# Fitting a minibinder to a Tat pathway signal protein

This site poses a mixed chemical problem: nonpolar side chains on the target's strands lie among acidic residues and exposed backbone groups. Covering the first means sharing space with the others, which are costly to strip of water. The target is a Tat pathway signal protein from Alphaproteobacteria, possibly a single domain, and the binder has 86 residues.

Target: MICAAALPLFAVGLCLDREPGAPWVRVQTPGQGPVFVDPTSVRAEGDEKIIRLLDTAETPATSDIYIDLSVNCASPRRAMIVRLTEVKSGKTTEVAPANREPADASDPFMAKLIAFVCDGTPLR

Starting binder: MRAYRITFRKIELDPDRGFAVEAEVEPGVDPDDPETRAERRDALERLARAFPDLFGRQAAVREAPSGRLYLVVAKDGEPYEPRPVR

Here is the predicted structure of the unmutated complex.
């Protein structure tokens, strides 16, 4: 077992971490959050663009979640959660259009995501 | 198995401090049936997971004294204690 034999202090953490693989890309600092971005998921919907994120479960009993964000690239740029989908079951919860809460672009992760969707800036 | 759609709906709070969300069910479904209430709480808990993970804002599912279930999303990554939803 590669995880267990070489570095006991690191092997426990490495054996327990989930990496979802392609197409998912980690954008946050490693170990800081369970959120990954599918950079191939960008599509136009009306005047906005949709991108899909994955929020990975901490335990096998809990499902991963798809988070669909709508990004408005007009000034001021904004991103909004529009759907959450429980991956295991397909159960989908929508955010009613009148009640969508824009994400503040001042958040560093959101700023990177918006720049990627609107300008093609790399997700680093 | 879910037989109905759940929709998140914003509840007005202090707009400078955060907001609250209810999980609504479609017309004809009893929102207070125990199974339905559990599904509504589960939907809110999934949203409560998303806000810290995406936005750095703390969020918590709460229950008003009236029994209403809601999620509170705090501004600036800290929970706040707005006046309770009635």
């Amino acid at each position: 077992m590669i995880c267990a034999a070489a570095l006991p202090l690191f092997a426990v953490g490495l054996c327990l971490d989930r990496e979802p693989g392609a197409p998912w890309v980690r954008v946050q600092t490693p170990g800081q959050g369970p959120v990954f971005v599918d950079p191939t998921s960008v599509r136009a919907e009306g005047d906005e663009k949709i991108i899909r994120l994955l929020d990975t479960a901490e335990t096998p009993a809990t499902s991963d979640i798809y988070i669909d964000l709508s990004v408005n690239c007009a000034s001021p740029r904004r991103a909004m959660i529009v759907r959450l989908t429980e991956v295991k079951s397909g159960k989908t919860t929508e955010v009613a259009p009148a009640n969508r809460e824009p994400a503040d672009a001042s958040d560093p992760f959101m700023a990177k995501l918006i720049a990627f969707v609107c300008d093609g800036t790399p997700l680093r | 198995m879910r037989a109905y759609r759940i929709t998140f709906r914003k509840i007005e709070l202090d707009p400078d401090r955060g907001f609250a969300v209810e999980a609504e069910v479609e017309p004809g479904v009893d929102p207070d049936d125990p199974e339905t209430r559990a599904e509504r709480r589960d939907a809110l808990e999934r949203l409560a997971r998303a806000f810290p993970d995406l936005f750095g804002r703390q969020a918590a599912v709460r229950e008003a004294p009236s029994g209403r279930l809601y999620l509170v999303v705090a501004k600036d990554g800290e929970p706040y204690e707005p006046r309770p939803v009635r």

All structures and outcomes here are computed predictions, not laboratory measurements. Each trial mutates the incumbent, the best binder so far, and mutations carry forward only where stated.

## Trial 1

Problem: Binder Thr7, on the first strand, touches target Ala96, while Phe55, on the first helix, meets target Ile81, Ala103 and Met110. Would Thr7Arg with Phe55Tyr likely compromise the binder's hold?

Solution: Yes, the predicted hold weakens, and no reliable pose emerges. Burying tyrosine's hydroxyl among nonpolar groups could be costly, but either mutation may be responsible.

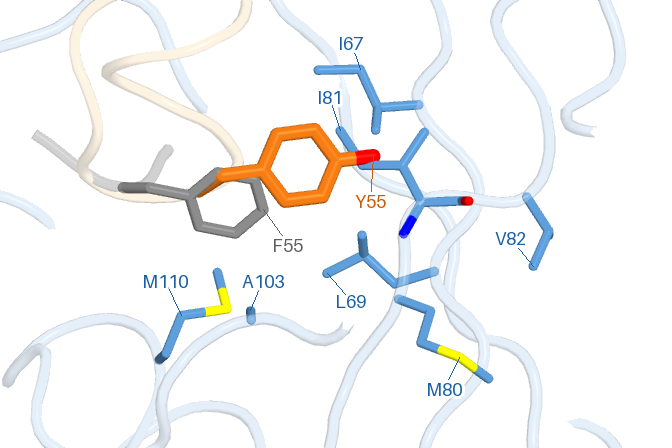
Phe55Tyr overlaid on the earlier pose, with the old side chain gray, the new orange, and target residues including Ile81, Ala103 and Met110 blue. Each close-up shows one of several predicted models, with close polar atoms joined by dashes; the text follows the consensus of the predictions, so the two can differ.

## Trial 2

Problem: Binder loop residue Arg2 has no steady partner, and Phe19, on the second strand, rests against target Glu101. How does Arg2Glu with Phe19Arg change affinity?

Solution: It probably lowers it. The binder's modelled placement becomes uncertain, leaving the cause unresolved.

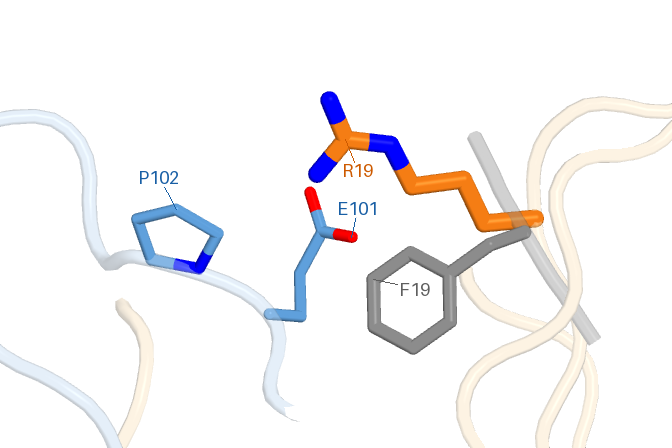
Phe19Arg overlaid on the earlier pose, beside target Glu101 and Pro102.

## Trial 3

Problem: Binder Lys10, on the first strand, touches target Asn99 and forms a salt bridge with Glu101. Claim: the Lys10Ile variant is a better predicted binder than the incumbent. Agree or disagree?

Solution: Disagree; it is predicted to bind worse, with no dependable pose. Isoleucine cannot form the salt bridge, which may matter in this starting background.

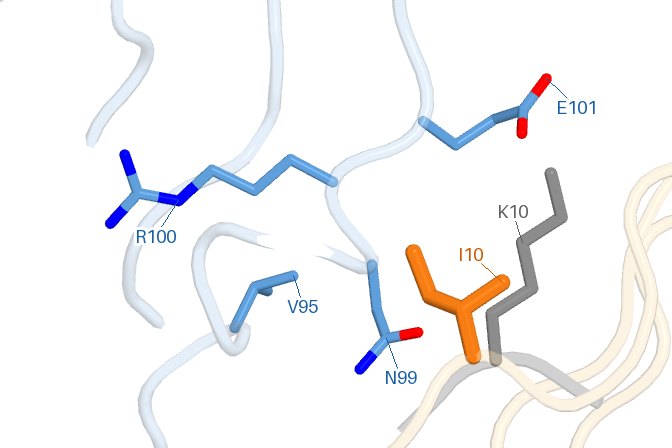
Lys10Ile overlaid on the earlier pose, near target Val95, Asn99 and Glu101.

## Trial 4

Problem: Binder Lys10 pairs with target Glu101, and the binder's helical Phe51 contacts target Ile81. Predict the direction in which Lys10Ile with Phe51Tyr shifts affinity.

Solution: Downward; predicted affinity drops, and the pose is unclear. Lys10Ile alone also fares worse, so tyrosine's own effect remains unknown.

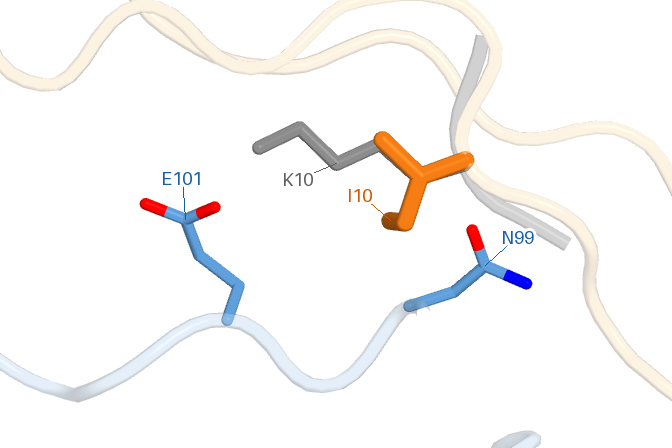
Lys10Ile overlaid on the earlier pose, beside target Asn99 and Glu101.

## Trial 5

Problem: On the binder's helix, Arg49 forms a salt bridge with target Asp55, hydrogen-bonds to the target backbone at Asp55 and Ser63, and touches Ile65. Would an Arg49Asn variant lose grip?

Solution: Yes, its grip is expected to loosen. No trustworthy pose results, but short, neutral asparagine presumably cannot span that network.

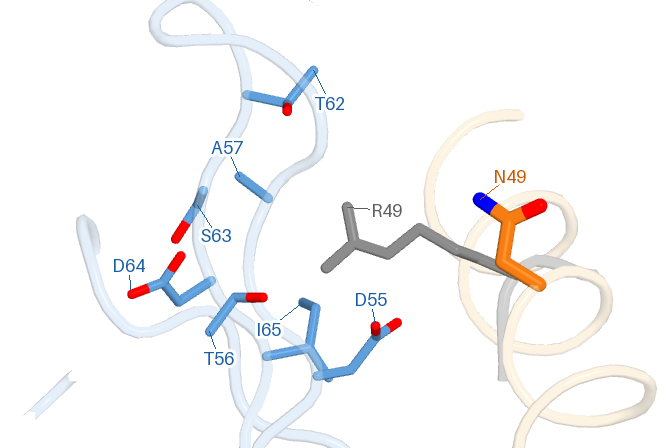
Arg49Asn with target Asp55, Ser63 and Ile65.

## Trial 6

Problem: Binder Pro52 sits in the helix without a steady target contact. Predict the consequence of Pro52Arg for target engagement.

Solution: Predicted engagement is far stronger, and this variant becomes the incumbent. Arg52 only grazes target Gly31 and Gln32. Binder Lys10 gains a backbone hydrogen bond to target Asn99, while binder Leu54 leaves target Val35. These contacts hardly explain so large a gain; removing proline, which lacks a backbone NH, may let the helix settle better.

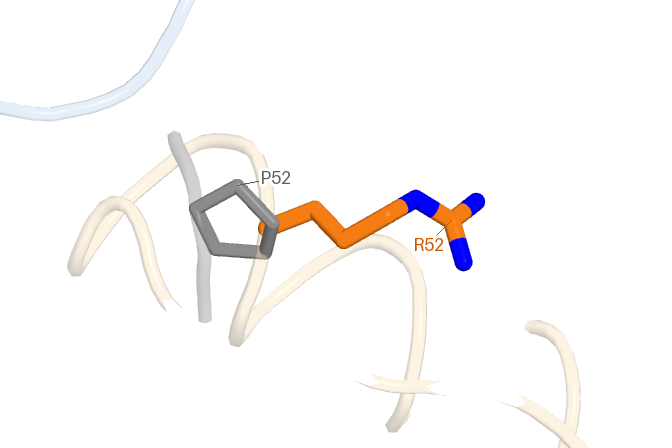
Pro52Arg, with no target residue close enough to draw.

## Trial 7

Problem: Binder Thr7 now brushes target Thr93 and Glu94. The binder's helical Arg46 touches target Ile65 and forms a salt bridge with Glu86. Would Thr7Asn with Arg46Asn likely compromise the hold?

Solution: Unlikely; the predicted hold stays about the same. Asn7 remains peripheral, and Asn46 keeps the Ile65 contact while hydrogen-bonding to Glu86, perhaps compensating for the salt bridge.

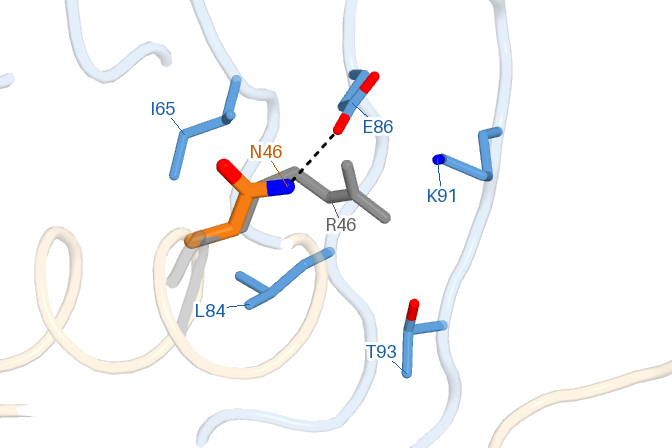
Arg46Asn with target Ile65 and Glu86.

## Trial 8

Problem: Binder Ile6, on the first strand, touches target Thr93 and pairs backbones with Glu94. The binder's helical Asp53 lies against target Gly33 and the like-charged Asp55. How does Ile6His with Asp53Lys change affinity?

Solution: Predicted affinity hardly changes. Lys53 gains salt bridges to target Asp55 and Glu58, but His6 loses the backbone pairing and binder Arg49 leaves target Ile65. Gains and losses may cancel.

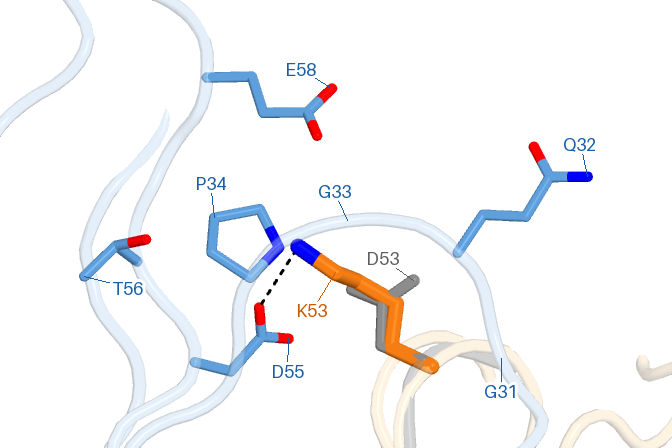
Asp53Lys with target Gly33, Asp55 and Glu58.

## Trial 9

Problem: Binder Thr7 only skims target Thr93 and Glu94. Claim: Thr7Ser improves predicted binding over the incumbent. Agree or disagree?

Solution: Disagree; computed binding is about equal. Serine skims the same residues, suggesting that threonine's methyl group contributes little here.

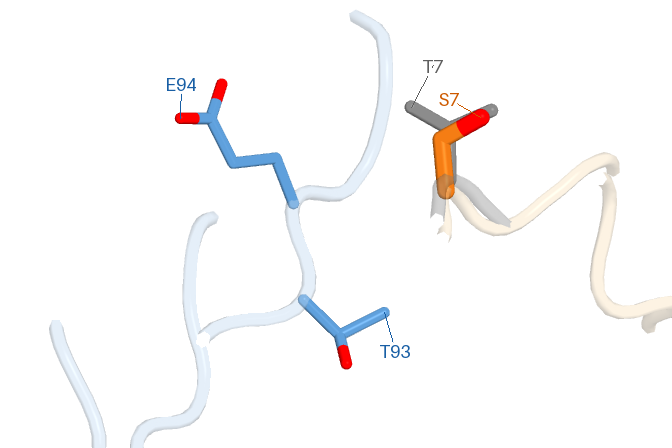
Thr7Ser with target Thr93 and Glu94.

## Trial 10

Problem: Binder Arg46 contacts target Ile65 and pairs with Glu86. Predict the direction in which Arg46Asn alone shifts affinity.

Solution: Neither direction; modelled affinity is essentially unchanged. Asn46 again touches Ile65 and hydrogen-bonds to Glu86, so a neutral donor seems sufficient.

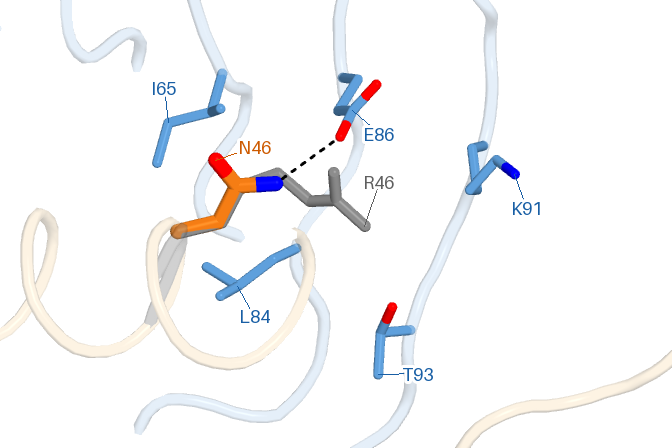
Arg46Asn with target Ile65, Leu84 and Glu86.

## Trial 11

Problem: Besides touching target Gly33 and Asp55, binder Asp53 makes backbone hydrogen bonds with target Thr29 and Gly31. If the Asp53Pro variant were made, would it lose grip?

Solution: Yes, its predicted grip loosens greatly. Pro53 keeps the Thr29 bond and touches target Val35, but loses the Gly31 bond. Binder Arg46 also loses its salt bridge to target Glu86. Proline's ring plausibly distorts the helix.

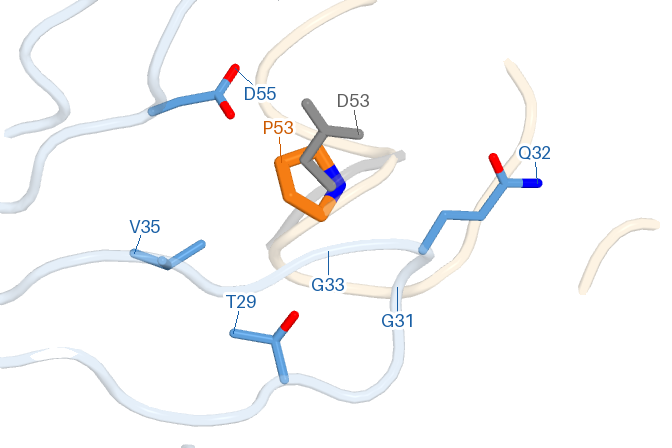
Asp53Pro with target Thr29, Gly31 and Val35.

## Trial 12

Problem: Binder Lys10 and Arg46 form salt bridges with target Glu101 and Glu86, respectively. Predict the consequence of Lys10Ile with Arg46Asn for engagement.

Solution: Engagement is predicted to strengthen, and both mutations join Pro52Arg in the incumbent. Both bridges disappear, but Ile10 retains its packing and backbone bond with target Asn99, and Asn46 hydrogen-bonds to Glu86. Binder Arg2 gains hydrogen bonds to target Thr92 and Thr93, and binder Thr7 regains target Ala96.

Since Arg46Asn alone changes little, Lys10Ile appears to help in this background, perhaps because isoleucine favors a strand conformation. The same mutation hurts the starting design, so context matters.

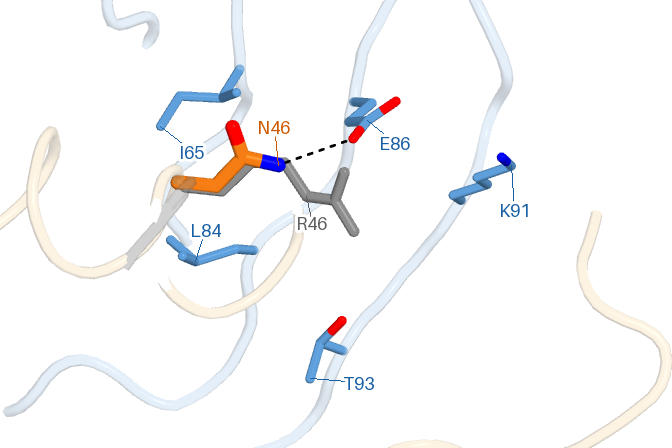
Arg46Asn with target Ile65, Glu86 and Thr93.

## Trial 13

Problem: Binder Asp53 now rests against target Pro34 and Asp55. Would Asp53Thr likely compromise the hold?

Solution: Yes, the predicted hold weakens sharply. Thr53 gains hydrogen bonds to target Thr29 and Asp55, yet binder Glu39 loses its salt bridge to target Lys91, and binder Arg2 its bond to target Thr93. Threonine's beta branch may suit the helix poorly and shift the wider interface.

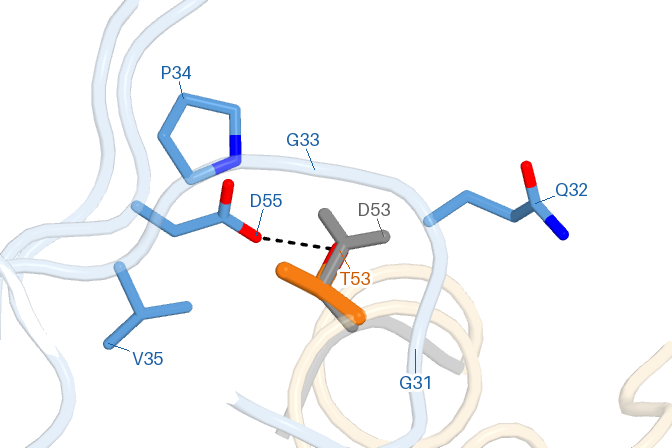
Asp53Thr with target Pro34, Val35 and Asp55.

## Trial 14

Problem: Met1, in the binder's terminal loop, lightly contacts target Ser89 and Lys91. How does Met1Asp change affinity?

Solution: Predicted affinity stays about level. Asp1 merely grazes those residues and target Gly90, so the terminus is probably too loosely engaged to matter.

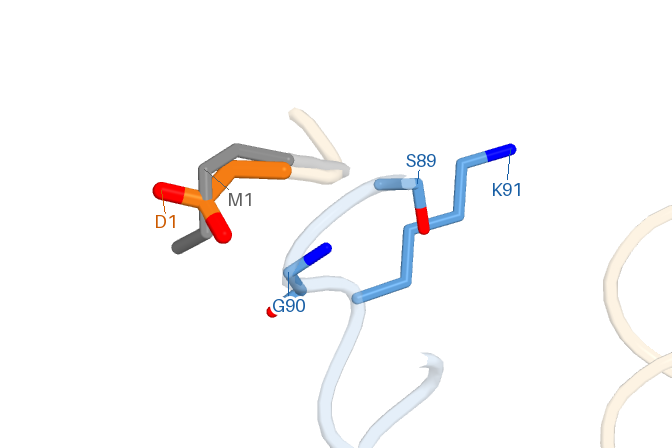
Met1Asp with target Ser89, Gly90 and Lys91.

## Trial 15

Problem: Binder Asp53 still touches target Pro34 and Asp55. Claim: the Asp53Gly variant is a better predicted binder than the incumbent. Agree or disagree?

Solution: Disagree; it is expected to bind worse. Gly53 scarcely reaches target Gly33 and Val35, and binder Leu54 loses target Ile67. Lost packing and a floppier helix may outweigh any relief of charge repulsion.

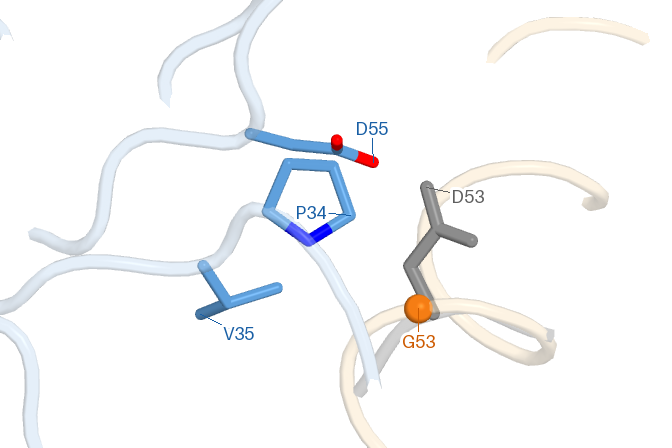
Asp53Gly with target Pro34, Val35 and Asp55.

## Trial 16

Problem: Binder Phe51 lies against target Ile81. Predict the direction in which Phe51Arg shifts affinity.

Solution: Downward; computed affinity falls. Arg51 trades that contact for a salt bridge to target Glu101, and binder Leu54 loses target Ile67. The charge pair apparently cannot repay the lost nonpolar packing.

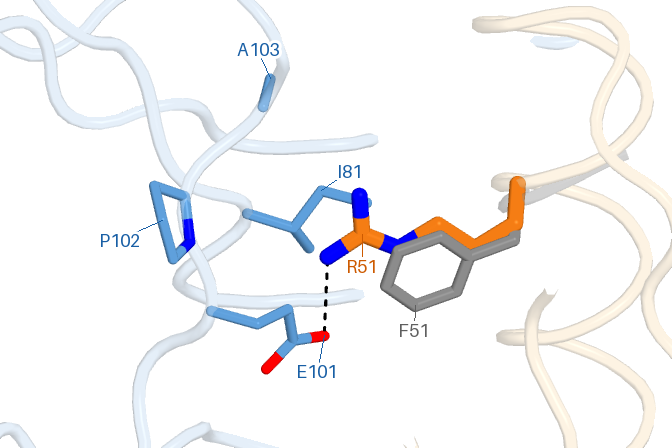
Phe51Arg with target Ile81 and Glu101.

## What this target wants

The best design carries Lys10Ile, Arg46Asn and Pro52Arg, and is predicted to bind far better than the start.

Final binder: MRAYRITFRIIELDPDRGFAVEAEVEPGVDPDDPETRAERRDALENLARAFRDLFGRQAAVREAPSGRLYLVVAKDGEPYEPRPVR

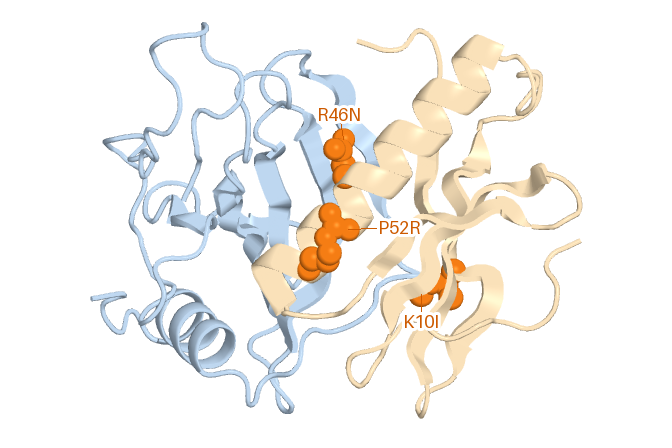
The final complex, with the target pale blue, the binder pale orange and mutated side chains as orange spheres.

The predictions favor a nonpolar core. Binder Leu47, Ala50, Phe51, Leu54 and Phe55 cover a target patch that includes Ile67, Ile81, Leu84 and Met110, while binder Phe8 packs alongside and pairs backbones with target Glu94. Most of these roles are inferred from modelled contacts alone.

At the rim, they favor a long, positive side chain at binder position 49, facing target Asp55. A neutral hydrogen-bond donor suffices at 46, and isoleucine helps at 10 alongside Arg52 and Asn46. Binder positions 1 and 7 tolerate the small polar replacements tried.

Binder position 53 accepts aspartate, or lysine when tried with Ile6His, suggesting that shape counts for more than charge. The predictions argue against proline at 52 or 53, threonine or glycine at 53, and trading Phe51's packing for a salt bridge.